# Designing a minibinder for an FZ domain-containing protein

The target is an FZ domain-containing protein from Gnathostomata.

Target sequence: MSHTLFTCEPVHVQWCHGMPYNTTFFPNMLEHYDQDIAAVKMKPFMPLASLRCSPEVHLFLCQAFVPECTDHTRVLRPCKELCERVLSDCSRDMLTFGISWPSELQCDR

Starting binder sequence: SPPPLSPEFSRIYEEFKARLRAGRATEADADRLARAFVKEGLGEDDRRRVEGRIRDYNPALAERFRAAVERELA

A model of the two together, with the target as the first chain:
Amino acid sequence: MSHTLFTCEPVHVQWCHGMPYNTTFFPNMLEHYDQDIAAVKMKPFMPLASLRCSPEVHLFLCQAFVPECTDHTRVLRPCKELCERVLSDCSRDMLTFGISWPSELQCDR
Amino acid sequence: SPPPLSPEFSRIYEEFKARLRAGRATEADADRLARAFVKEGLGEDDRRRVEGRIRDYNPALAERFRAAVERELA
Repeated sequence: MSHTLFTCEPVHVQWCHGMPYNTTFFPNMLEHYDQDIAAVKMKPFMPLASLRCSPEVHLFLCQAFVPECTDHTRVLRPCKELCERVLSDCSRDMLTFGISWPSELQCDR
Repeated sequence: SPPPLSPEFSRIYEEFKARLRAGRATEADADRLARAFVKEGLGEDDRRRVEGRIRDYNPALAERFRAAVERELA
């Protein structure tokens, strides 16, 4: 699916600059079509990273919303095991802060 | 490798994206993009992705673009 309109681009979302990758490709698994929209949609989950309920939650969120671009046309999705660890470790804080886990991020997807 | 985009299409698309992000894109803007898109000969995958980008900001305008592309191809 390599096309002149949609190619790998530098990560511009400031919150994801610390990730072990610096290029991304859209759309992401949530069907967001640019980084600006993904950043807006990611904001409700940022408190989980600030609370450090999981050492992996920041990586998971960036992988889901601003995924690494590979092979110029493919994105890496967070693995099921990572997703499950984050949900398990953060479930109490999600309840406390009223954060709903979107169906698009369910670990069996 | 695919041919480079024409300067005219690139200008129209970049202006459209800027207006879309600012909340100022109009139906006329979508129609202009659709005509340029078809003239450029871009394919179905690019069409679906452009629609998705528009839909993130303005679903009605995404439908306008889709319909306008179909009219140009008819």

All structures and outcomes here are computed predictions, and none has been tested by experiment.

## Variant 1

Problem. The starting binder, our first incumbent, has no reliable placement on the target. True or false: changing Arg53 to Lys, Asp56 to Met and Tyr57 to Val in its helix 3 strengthens predicted binding.

Solution. False; predicted binding gets weaker, and the incumbent stays. The variant's placement is also uncertain, so contacts cannot explain the decline.

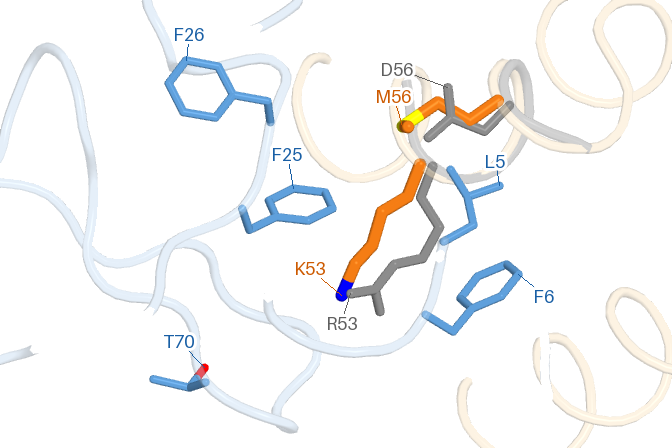
Asp56 to Met and Arg53 to Lys, with the old binder overlaid on the new pose, old side chains in gray, new ones in orange, and target Leu5, Phe6, Phe25 and Phe26 in blue. Throughout, dashed lines are the polar contacts of just the one model drawn; the text counts only contacts that most of the models share.

## Variant 2

Problem. Binder Pro4 in strand 1 and Phe65 in helix 4 have no established contacts. Would Pro4 to Glu and Phe65 to Trp be worth keeping?

Solution. Yes, predicted binding improves, and this becomes the incumbent. The binder now has a credible placement, yet neither new residue touches the target consistently, so the benefit may be indirect.

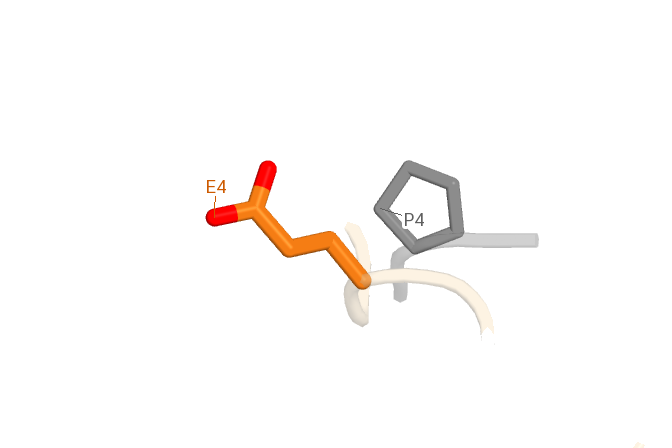
Pro4 to Glu, with no target residue near enough to draw.

## Variant 3

Problem. Binder Asp56, in helix 3, hydrogen-bonds to the backbone of target Tyr33 and rests against target Tyr33 and Ile37. Does Asp56 to Ile tighten or loosen the modelled complex?

Solution. It loosens the modelled complex greatly and is discarded. The binder loses its defined placement, probably because a hydrocarbon side chain cannot replace aspartate's hydrogen bond.

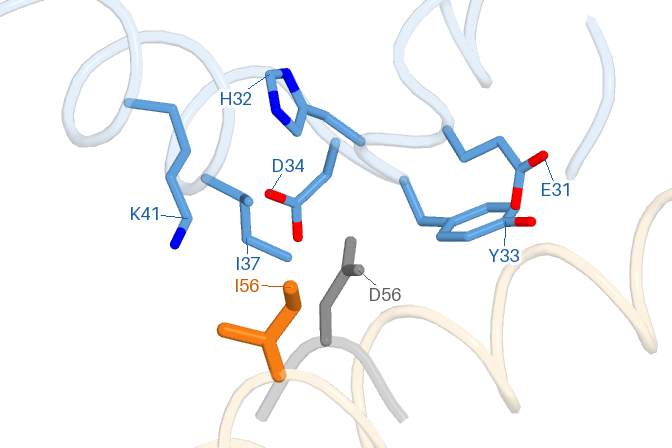
Asp56 to Ile beside target His32, Tyr33, Asp34 and Ile37.

## Variant 4

Problem. Binder Arg21 (helix 1) grazes target Asp36, and binder Phe37 (helix 2) grazes target Leu5. Binder Tyr57 (helix 3) lies against target Asp34 and Ile37, hydrogen-bonding to the former. Does a variant with Arg21 to Lys, Phe37 to Tyr and Tyr57 to Trp lose or gain predicted affinity?

Solution. Neither, so the incumbent stays. Lys21 forms a salt bridge with target Asp36, and Tyr37 remains peripheral. Trp57 preserves tyrosine's contacts and adds target Asp36. Binder Asp56, however, approaches target Asp34, and their repulsion may offset any gains.

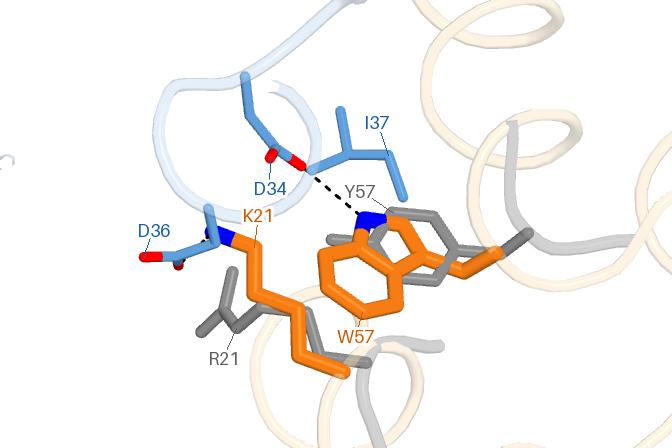
Tyr57 to Trp and Arg21 to Lys beside target Asp34, Asp36 and Ile37.

## Variant 5

Problem. Binder Asp46, in helix 3, sits against target Leu5. Does Asp46 to Leu weaken or strengthen the predicted grip?

Solution. It weakens the predicted grip and is dropped. Pairing two leucines seems attractive, but the binder's placement becomes uncertain, suggesting that this position prefers a polar side chain.

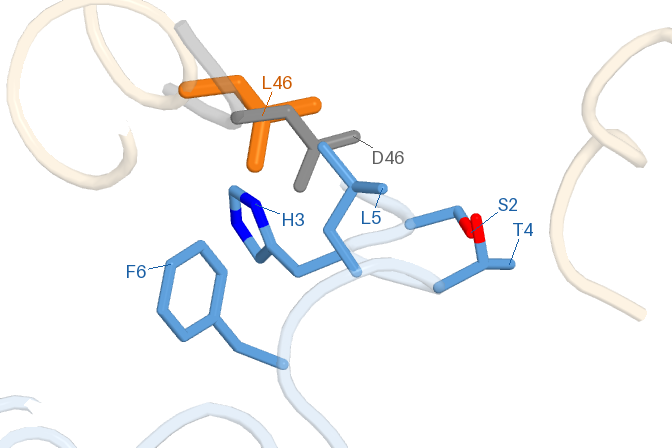
Asp46 to Leu beside target Thr4, Leu5 and Phe6.

## Variant 6

Problem. Binder Leu5 (strand 1), Tyr13 (helix 1) and, marginally, Phe37 (helix 2) all touch target Leu5. Would Leu5 to Lys, Tyr13 to Thr and Phe37 to Leu make the binder better?

Solution. Probably not; it looks far worse, and the incumbent stays. No dependable arrangement emerges. Adding a charge and removing two rings may dismantle the hydrophobic cluster around target Leu5, though no single mutation can be blamed.

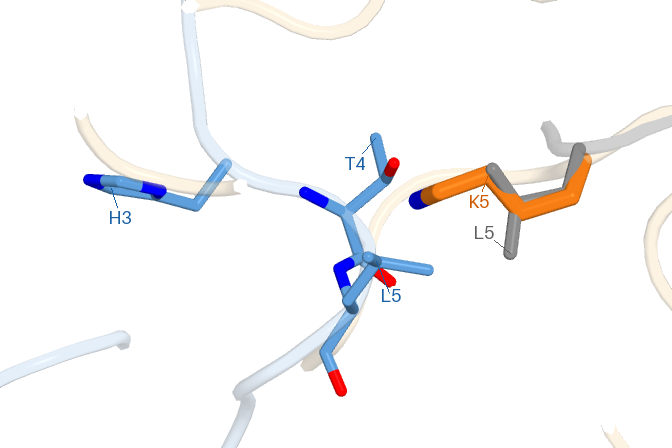
Binder Leu5 to Lys, overlaid on the earlier pose, beside target His3, Thr4 and Leu5.

## Variant 7

Problem. Binder Leu5 touches target Leu5, while binder Ala62 in helix 4 makes no lasting contact. True or false: Leu5 to Val with Ala62 to Gly strengthens predicted binding.

Solution. True, predicted binding improves, and both mutations carry forward. Val5 still touches target Leu5, and Gly62 stays off the interface. Binder Asp46 gains contact with target Thr4 and Phe6, and binder Arg49 hydrogen-bonds to the backbone of target Phe26. Valine's preference for strands may help seat the binder, but its effect is not isolated.

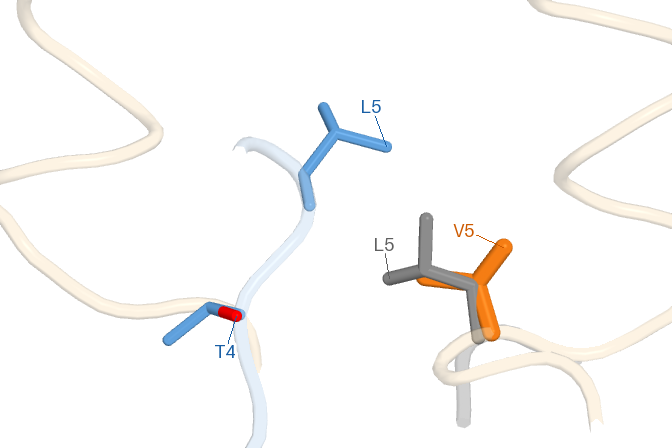
Binder Leu5 to Val beside target Thr4 and Leu5.

## Variant 8

Problem. Binder Tyr13, in helix 1, now leans on target Leu5 and Phe6. Does Tyr13 to Phe tighten or loosen the modelled complex?

Solution. It tightens the modelled complex and joins the incumbent. Phe13 keeps both contacts, although binder Val5 leaves target Leu5 and binder Asp46 leaves target Phe6. In this design, a ring without a hydroxyl may better suit those nonpolar neighbors.

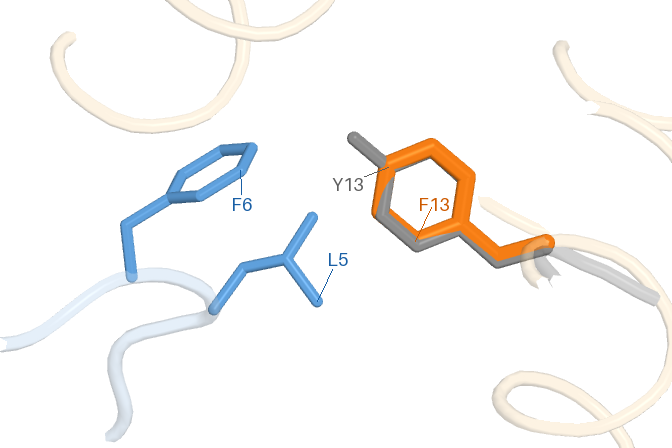
Tyr13 to Phe beside target Leu5 and Phe6.

## Variant 9

Problem. Binder Tyr57 hydrogen-bonds to target Asp34 and rests against target Asp34 and Ile37. Does the Tyr57 to Phe variant lose or gain predicted affinity?

Solution. It loses a great deal of predicted affinity and is rejected. Phe57 only brushes target Asp34, while binder Asp56 moves near that like charge. Losing the hydroxyl's hydrogen bond probably outweighs new contacts elsewhere with target Leu5 and His32.

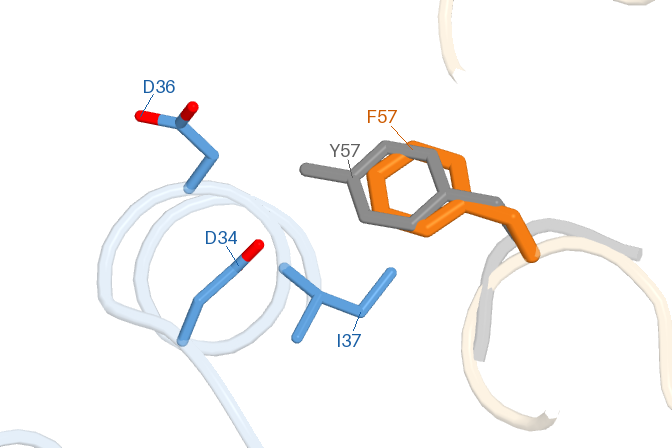
Tyr57 to Phe beside target Asp34, Asp36 and Ile37.

## Variant 10

Problem. Binder Ser10, in helix 1, has no consistent target contact. Does Ser10 to Ala weaken or strengthen the predicted grip?

Solution. Neither; the predicted grip is essentially unchanged, and serine stays. Alanine makes no lasting contact either, which probably explains the indifference.

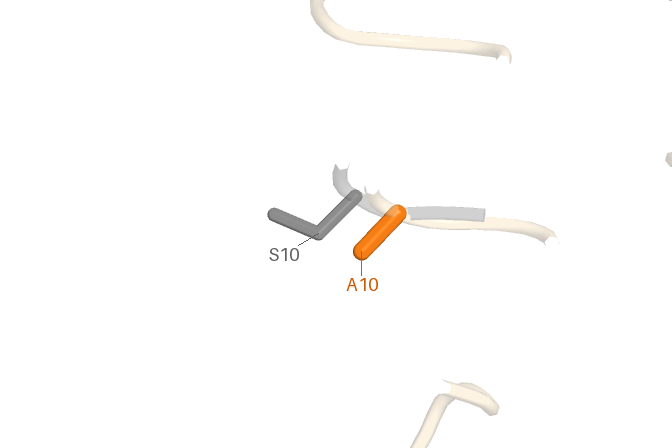
Ser10 to Ala, with no target residue near enough to draw.

## Variant 11

Problem. Binder Glu4 touches target His3, and binder Phe13 touches target Leu5 and Phe6. Would reverting Glu4 to Pro and Phe13 to Tyr make the binder better?

Solution. Probably not; it looks worse, and the incumbent stays. Pro4 scarcely reaches target His3, and Tyr13 loses target Phe6. Some contacts appear elsewhere, but binder Arg53 loses its hydrogen bond to target Tyr33's backbone. Proline may suit the strand poorly, though either mutation could contribute.

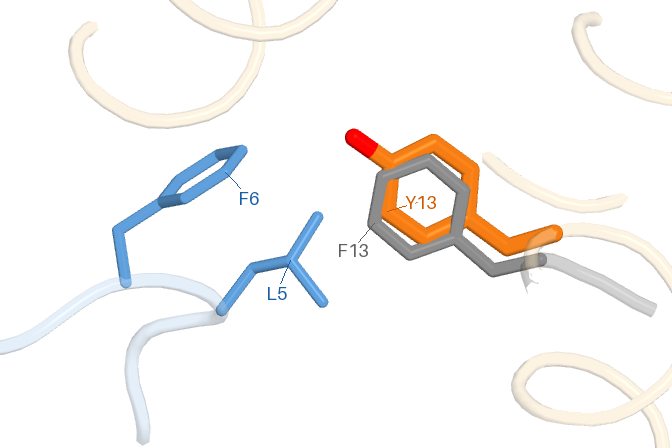
Phe13 to Tyr beside target Leu5 and Phe6.

## Variant 12

Problem. Binder Arg21 forms a salt bridge with target Asp36. Binder Arg49, in helix 3, lies against target Phe6, Phe25, Pro27 and Tyr33 and hydrogen-bonds to target Phe26's backbone. True or false: Arg21 to Asn with Arg49 to Leu strengthens predicted binding.

Solution. False; predicted binding gets much weaker, so both arginines stay. The variant cannot be placed reliably, plausibly because it removes both the salt bridge and the hydrogen bond.

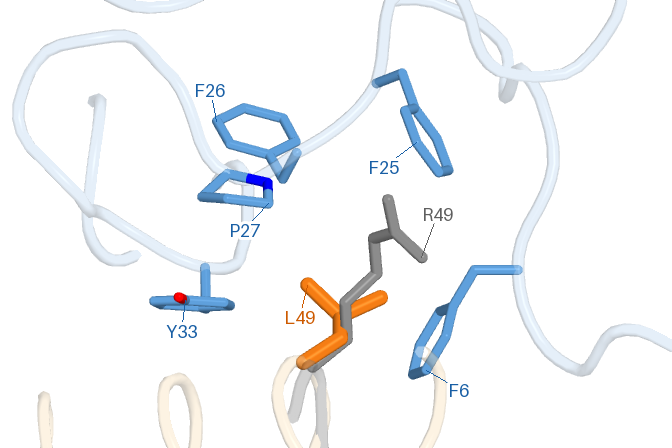
Arg49 to Leu, overlaid on the earlier pose, beside target Phe6, Phe25, Phe26, Pro27 and Tyr33.

## Variant 13

Problem. Binder Glu4 touches target His3, while binder Arg49 spans the aromatic patch by target Phe26. Would Glu4 to Asp and Arg49 to Ile be worth keeping?

Solution. No, predicted binding declines sharply. Asp4 gains a backbone hydrogen bond with target His3, and binder Arg53 pairs with target Glu9, but Ile49 retains only target Phe6 and Phe25. Arginine's lost reach and hydrogen bond are the likeliest cause, although Asp4 may contribute.

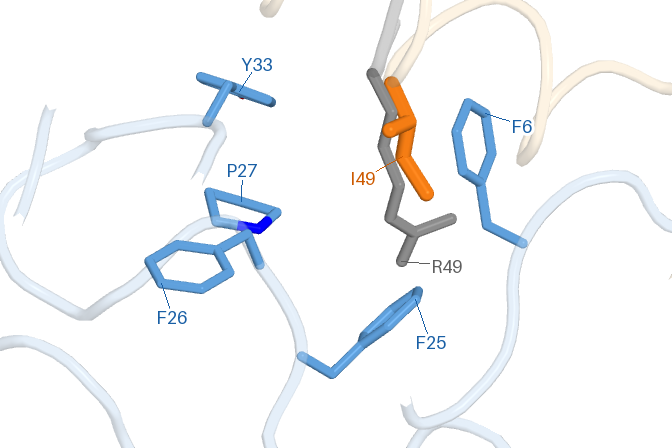
Arg49 to Ile beside target Phe6, Phe25, Phe26, Pro27 and Tyr33.

## Variant 14

Problem. Binder Pro3, in strand 1, skims target Thr4 and Leu5. Binder Asp46 touches both and hydrogen-bonds to that leucine's backbone, while binder Phe13 contacts target Leu5 and Phe6. Do Pro3 to Thr, Phe13 to Tyr and Asp46 to Gln tighten or loosen the modelled complex?

Solution. They tighten the modelled complex, and all carry forward. Thr3 hydrogen-bonds backbone to backbone with target Leu5, while Tyr13 and Gln46 touch only target Phe6. Binder Pro2 gains target Thr7, His72 and Thr73, though binder Arg53 loses its bond to target Tyr33. Threonine has the backbone NH that proline lacks, so better strand pairing is a plausible, unisolated cause.

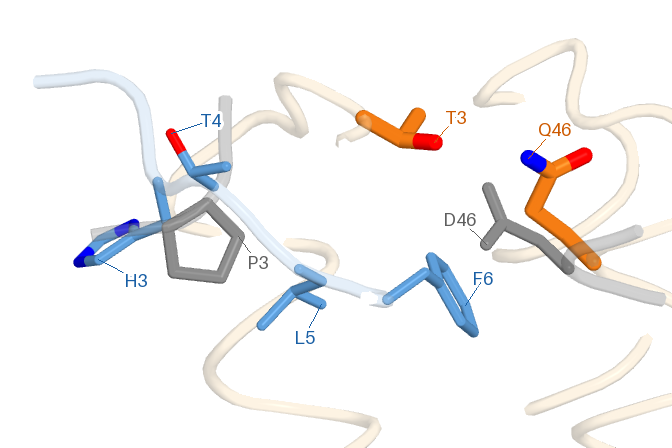
Asp46 to Gln and Pro3 to Thr beside target His3, Thr4, Leu5 and Phe6.

## Variant 15

Problem. Binder Ala67, in helix 4, makes no persistent target contact. Does the Ala67 to Arg variant lose or gain predicted affinity?

Solution. Neither gain nor loss is predicted, and alanine stays. Arginine also finds no stable partner, presumably because it lies outside the interface.

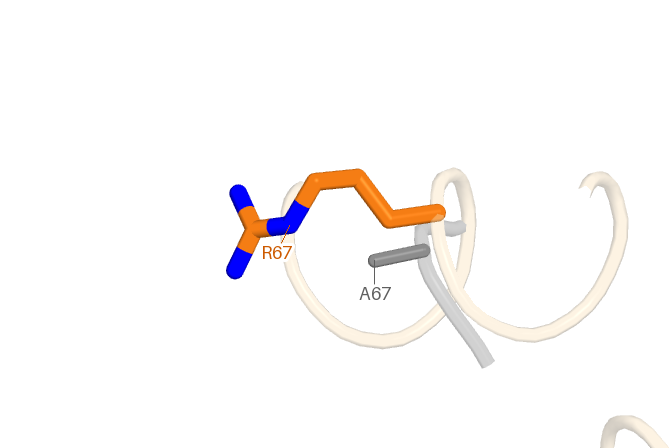
Ala67 to Arg, with no target residue near enough to draw.

## Variant 16

Problem. Binder Glu4 now hydrogen-bonds to target Ser2 and Thr4, and binder Ser6, in a loop, grazes target Met1 and His3. Binder Arg53 forms a salt bridge with target Asp34. Do Glu4 to Leu, Ser6 to Asn and Arg53 to Pro weaken or strengthen the predicted grip?

Solution. They weaken the predicted grip severely and are discarded. No clear placement survives. Likely reasons include the lost polar bonds and proline's tendency to disrupt a helix.

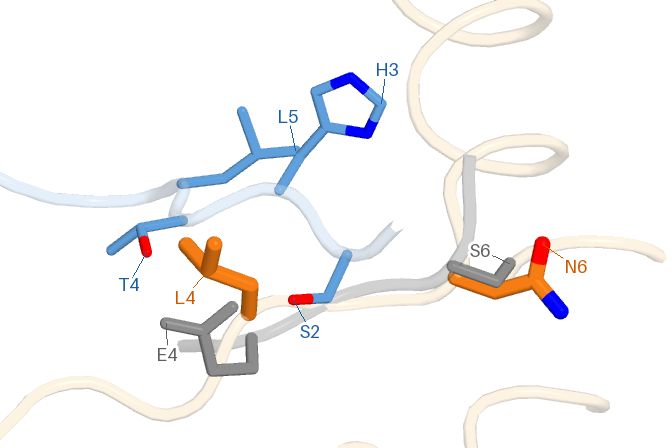
Glu4 to Leu and Ser6 to Asn, overlaid on the earlier pose, beside target Ser2, His3, Thr4 and Leu5.

## Variant 17

Problem. Binder Val5 pairs backbones with target His3 and touches target Leu5. Binder Arg21 bridges to target Asp36, and binder Gln46 contacts target Phe6. Would Val5 to Trp, Arg21 to Tyr and Gln46 to Leu make the binder better?

Solution. Probably not; it looks far worse, and the incumbent stays. The binder's position becomes uncertain. Tryptophan may crowd the paired strands, tyrosine cannot form the salt bridge, and leucine at 46 has already fared poorly alone.

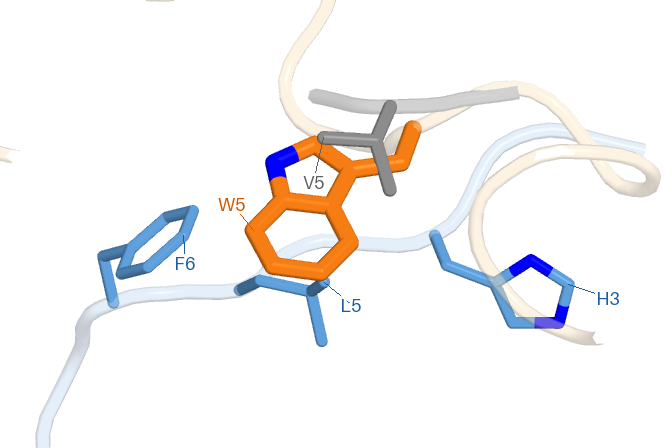
Val5 to Trp, overlaid on the earlier pose, beside target His3, Leu5 and Phe6.

## Variant 18

Problem. Binder Leu42, in a loop, brushes target Phe6, while binder Tyr57 hydrogen-bonds to target Asp34 and touches target Ile37. True or false: Leu42 to Tyr with Tyr57 to His strengthens predicted binding.

Solution. False; predicted binding gets much weaker, and neither is kept. His57 preserves tyrosine's contacts, and binder Tyr42, Val5 and Phe9 gather against target Phe6. However, binder Thr3 loses its backbone bond, and binder Pro2 leaves target Thr7 and Thr73. The added bulk may displace the strand, or histidine may be a poorer partner despite similar contacts.

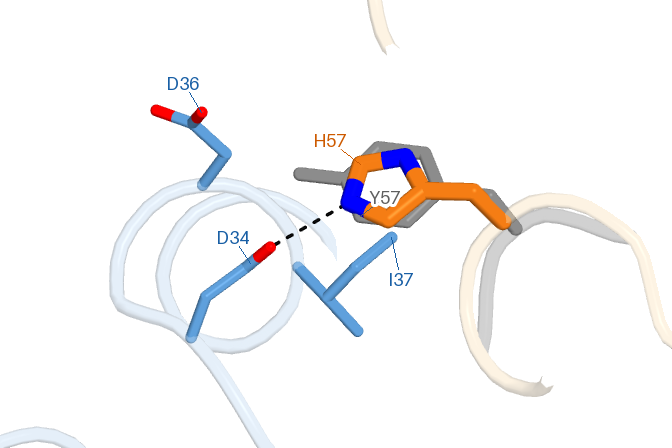
Tyr57 to His beside target Asp34, Asp36 and Ile37.

## Variant 19

Problem. In binder helix 3, Gly52 just reaches target Tyr33, and Arg53 forms a salt bridge with target Asp34. Would Gly52 to Asn and Arg53 to Phe be worth keeping?

Solution. No, predicted binding declines. Asn52 hydrogen-bonds to target Tyr33, Phe53 rests against target Tyr33 and Asp34, and binder Arg21 picks up a salt bridge to that aspartate. These gains apparently cannot repay the loss of the original bridge and of binder Asp56's packing against target Tyr33.

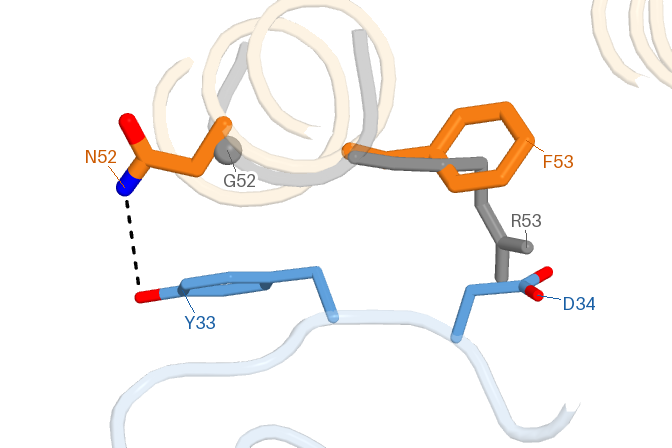
Arg53 to Phe and Gly52 to Asn beside target Tyr33 and Asp34.

## What the predictions favor

Variant 14 is the best design and is predicted to bind far better than the start. It carries Pro3 to Thr, Pro4 to Glu, Leu5 to Val, Asp46 to Gln, Ala62 to Gly and Phe65 to Trp.

Final binder sequence: SPTEVSPEFSRIYEEFKARLRAGRATEADADRLARAFVKEGLGEDQRRRVEGRIRDYNPALGERWRAAVERELA

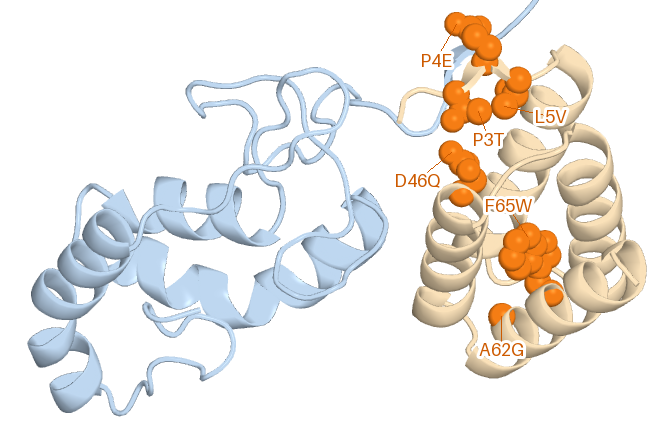
The final complex, with the target pale blue, the binder pale orange and side chains that differ from the start as orange spheres.

The predictions favor a binder strand that pairs with the backbone of target His3 and Leu5. Strand-friendly Thr3 and Val5 provide this, while Glu4 between them hydrogen-bonds to target Ser2 and Thr4. Around target Leu5 and Phe6, they favor nonpolar surface from binder Phe9, Val50 and an aromatic ring at 13, with a polar residue at 46.

Along binder helix 3, they favor side chains that make polar bonds. Arg49 and Asp56 reach the backbones of target Phe26 and Tyr33, respectively. Target Asp34 takes a positive charge from binder position 53 and a hydrogen-bonding aromatic, tyrosine or perhaps tryptophan, from 57. A positive residue at binder position 21, in helix 1, complements target Asp36.

The clearest thing to avoid is a purely hydrophobic side chain at binder position 46, 56 or 57. Combined mutations also argue, less directly, against hydrophobic replacements for the interface arginines, proline in the strand, and extra bulk at binder position 5 or 42.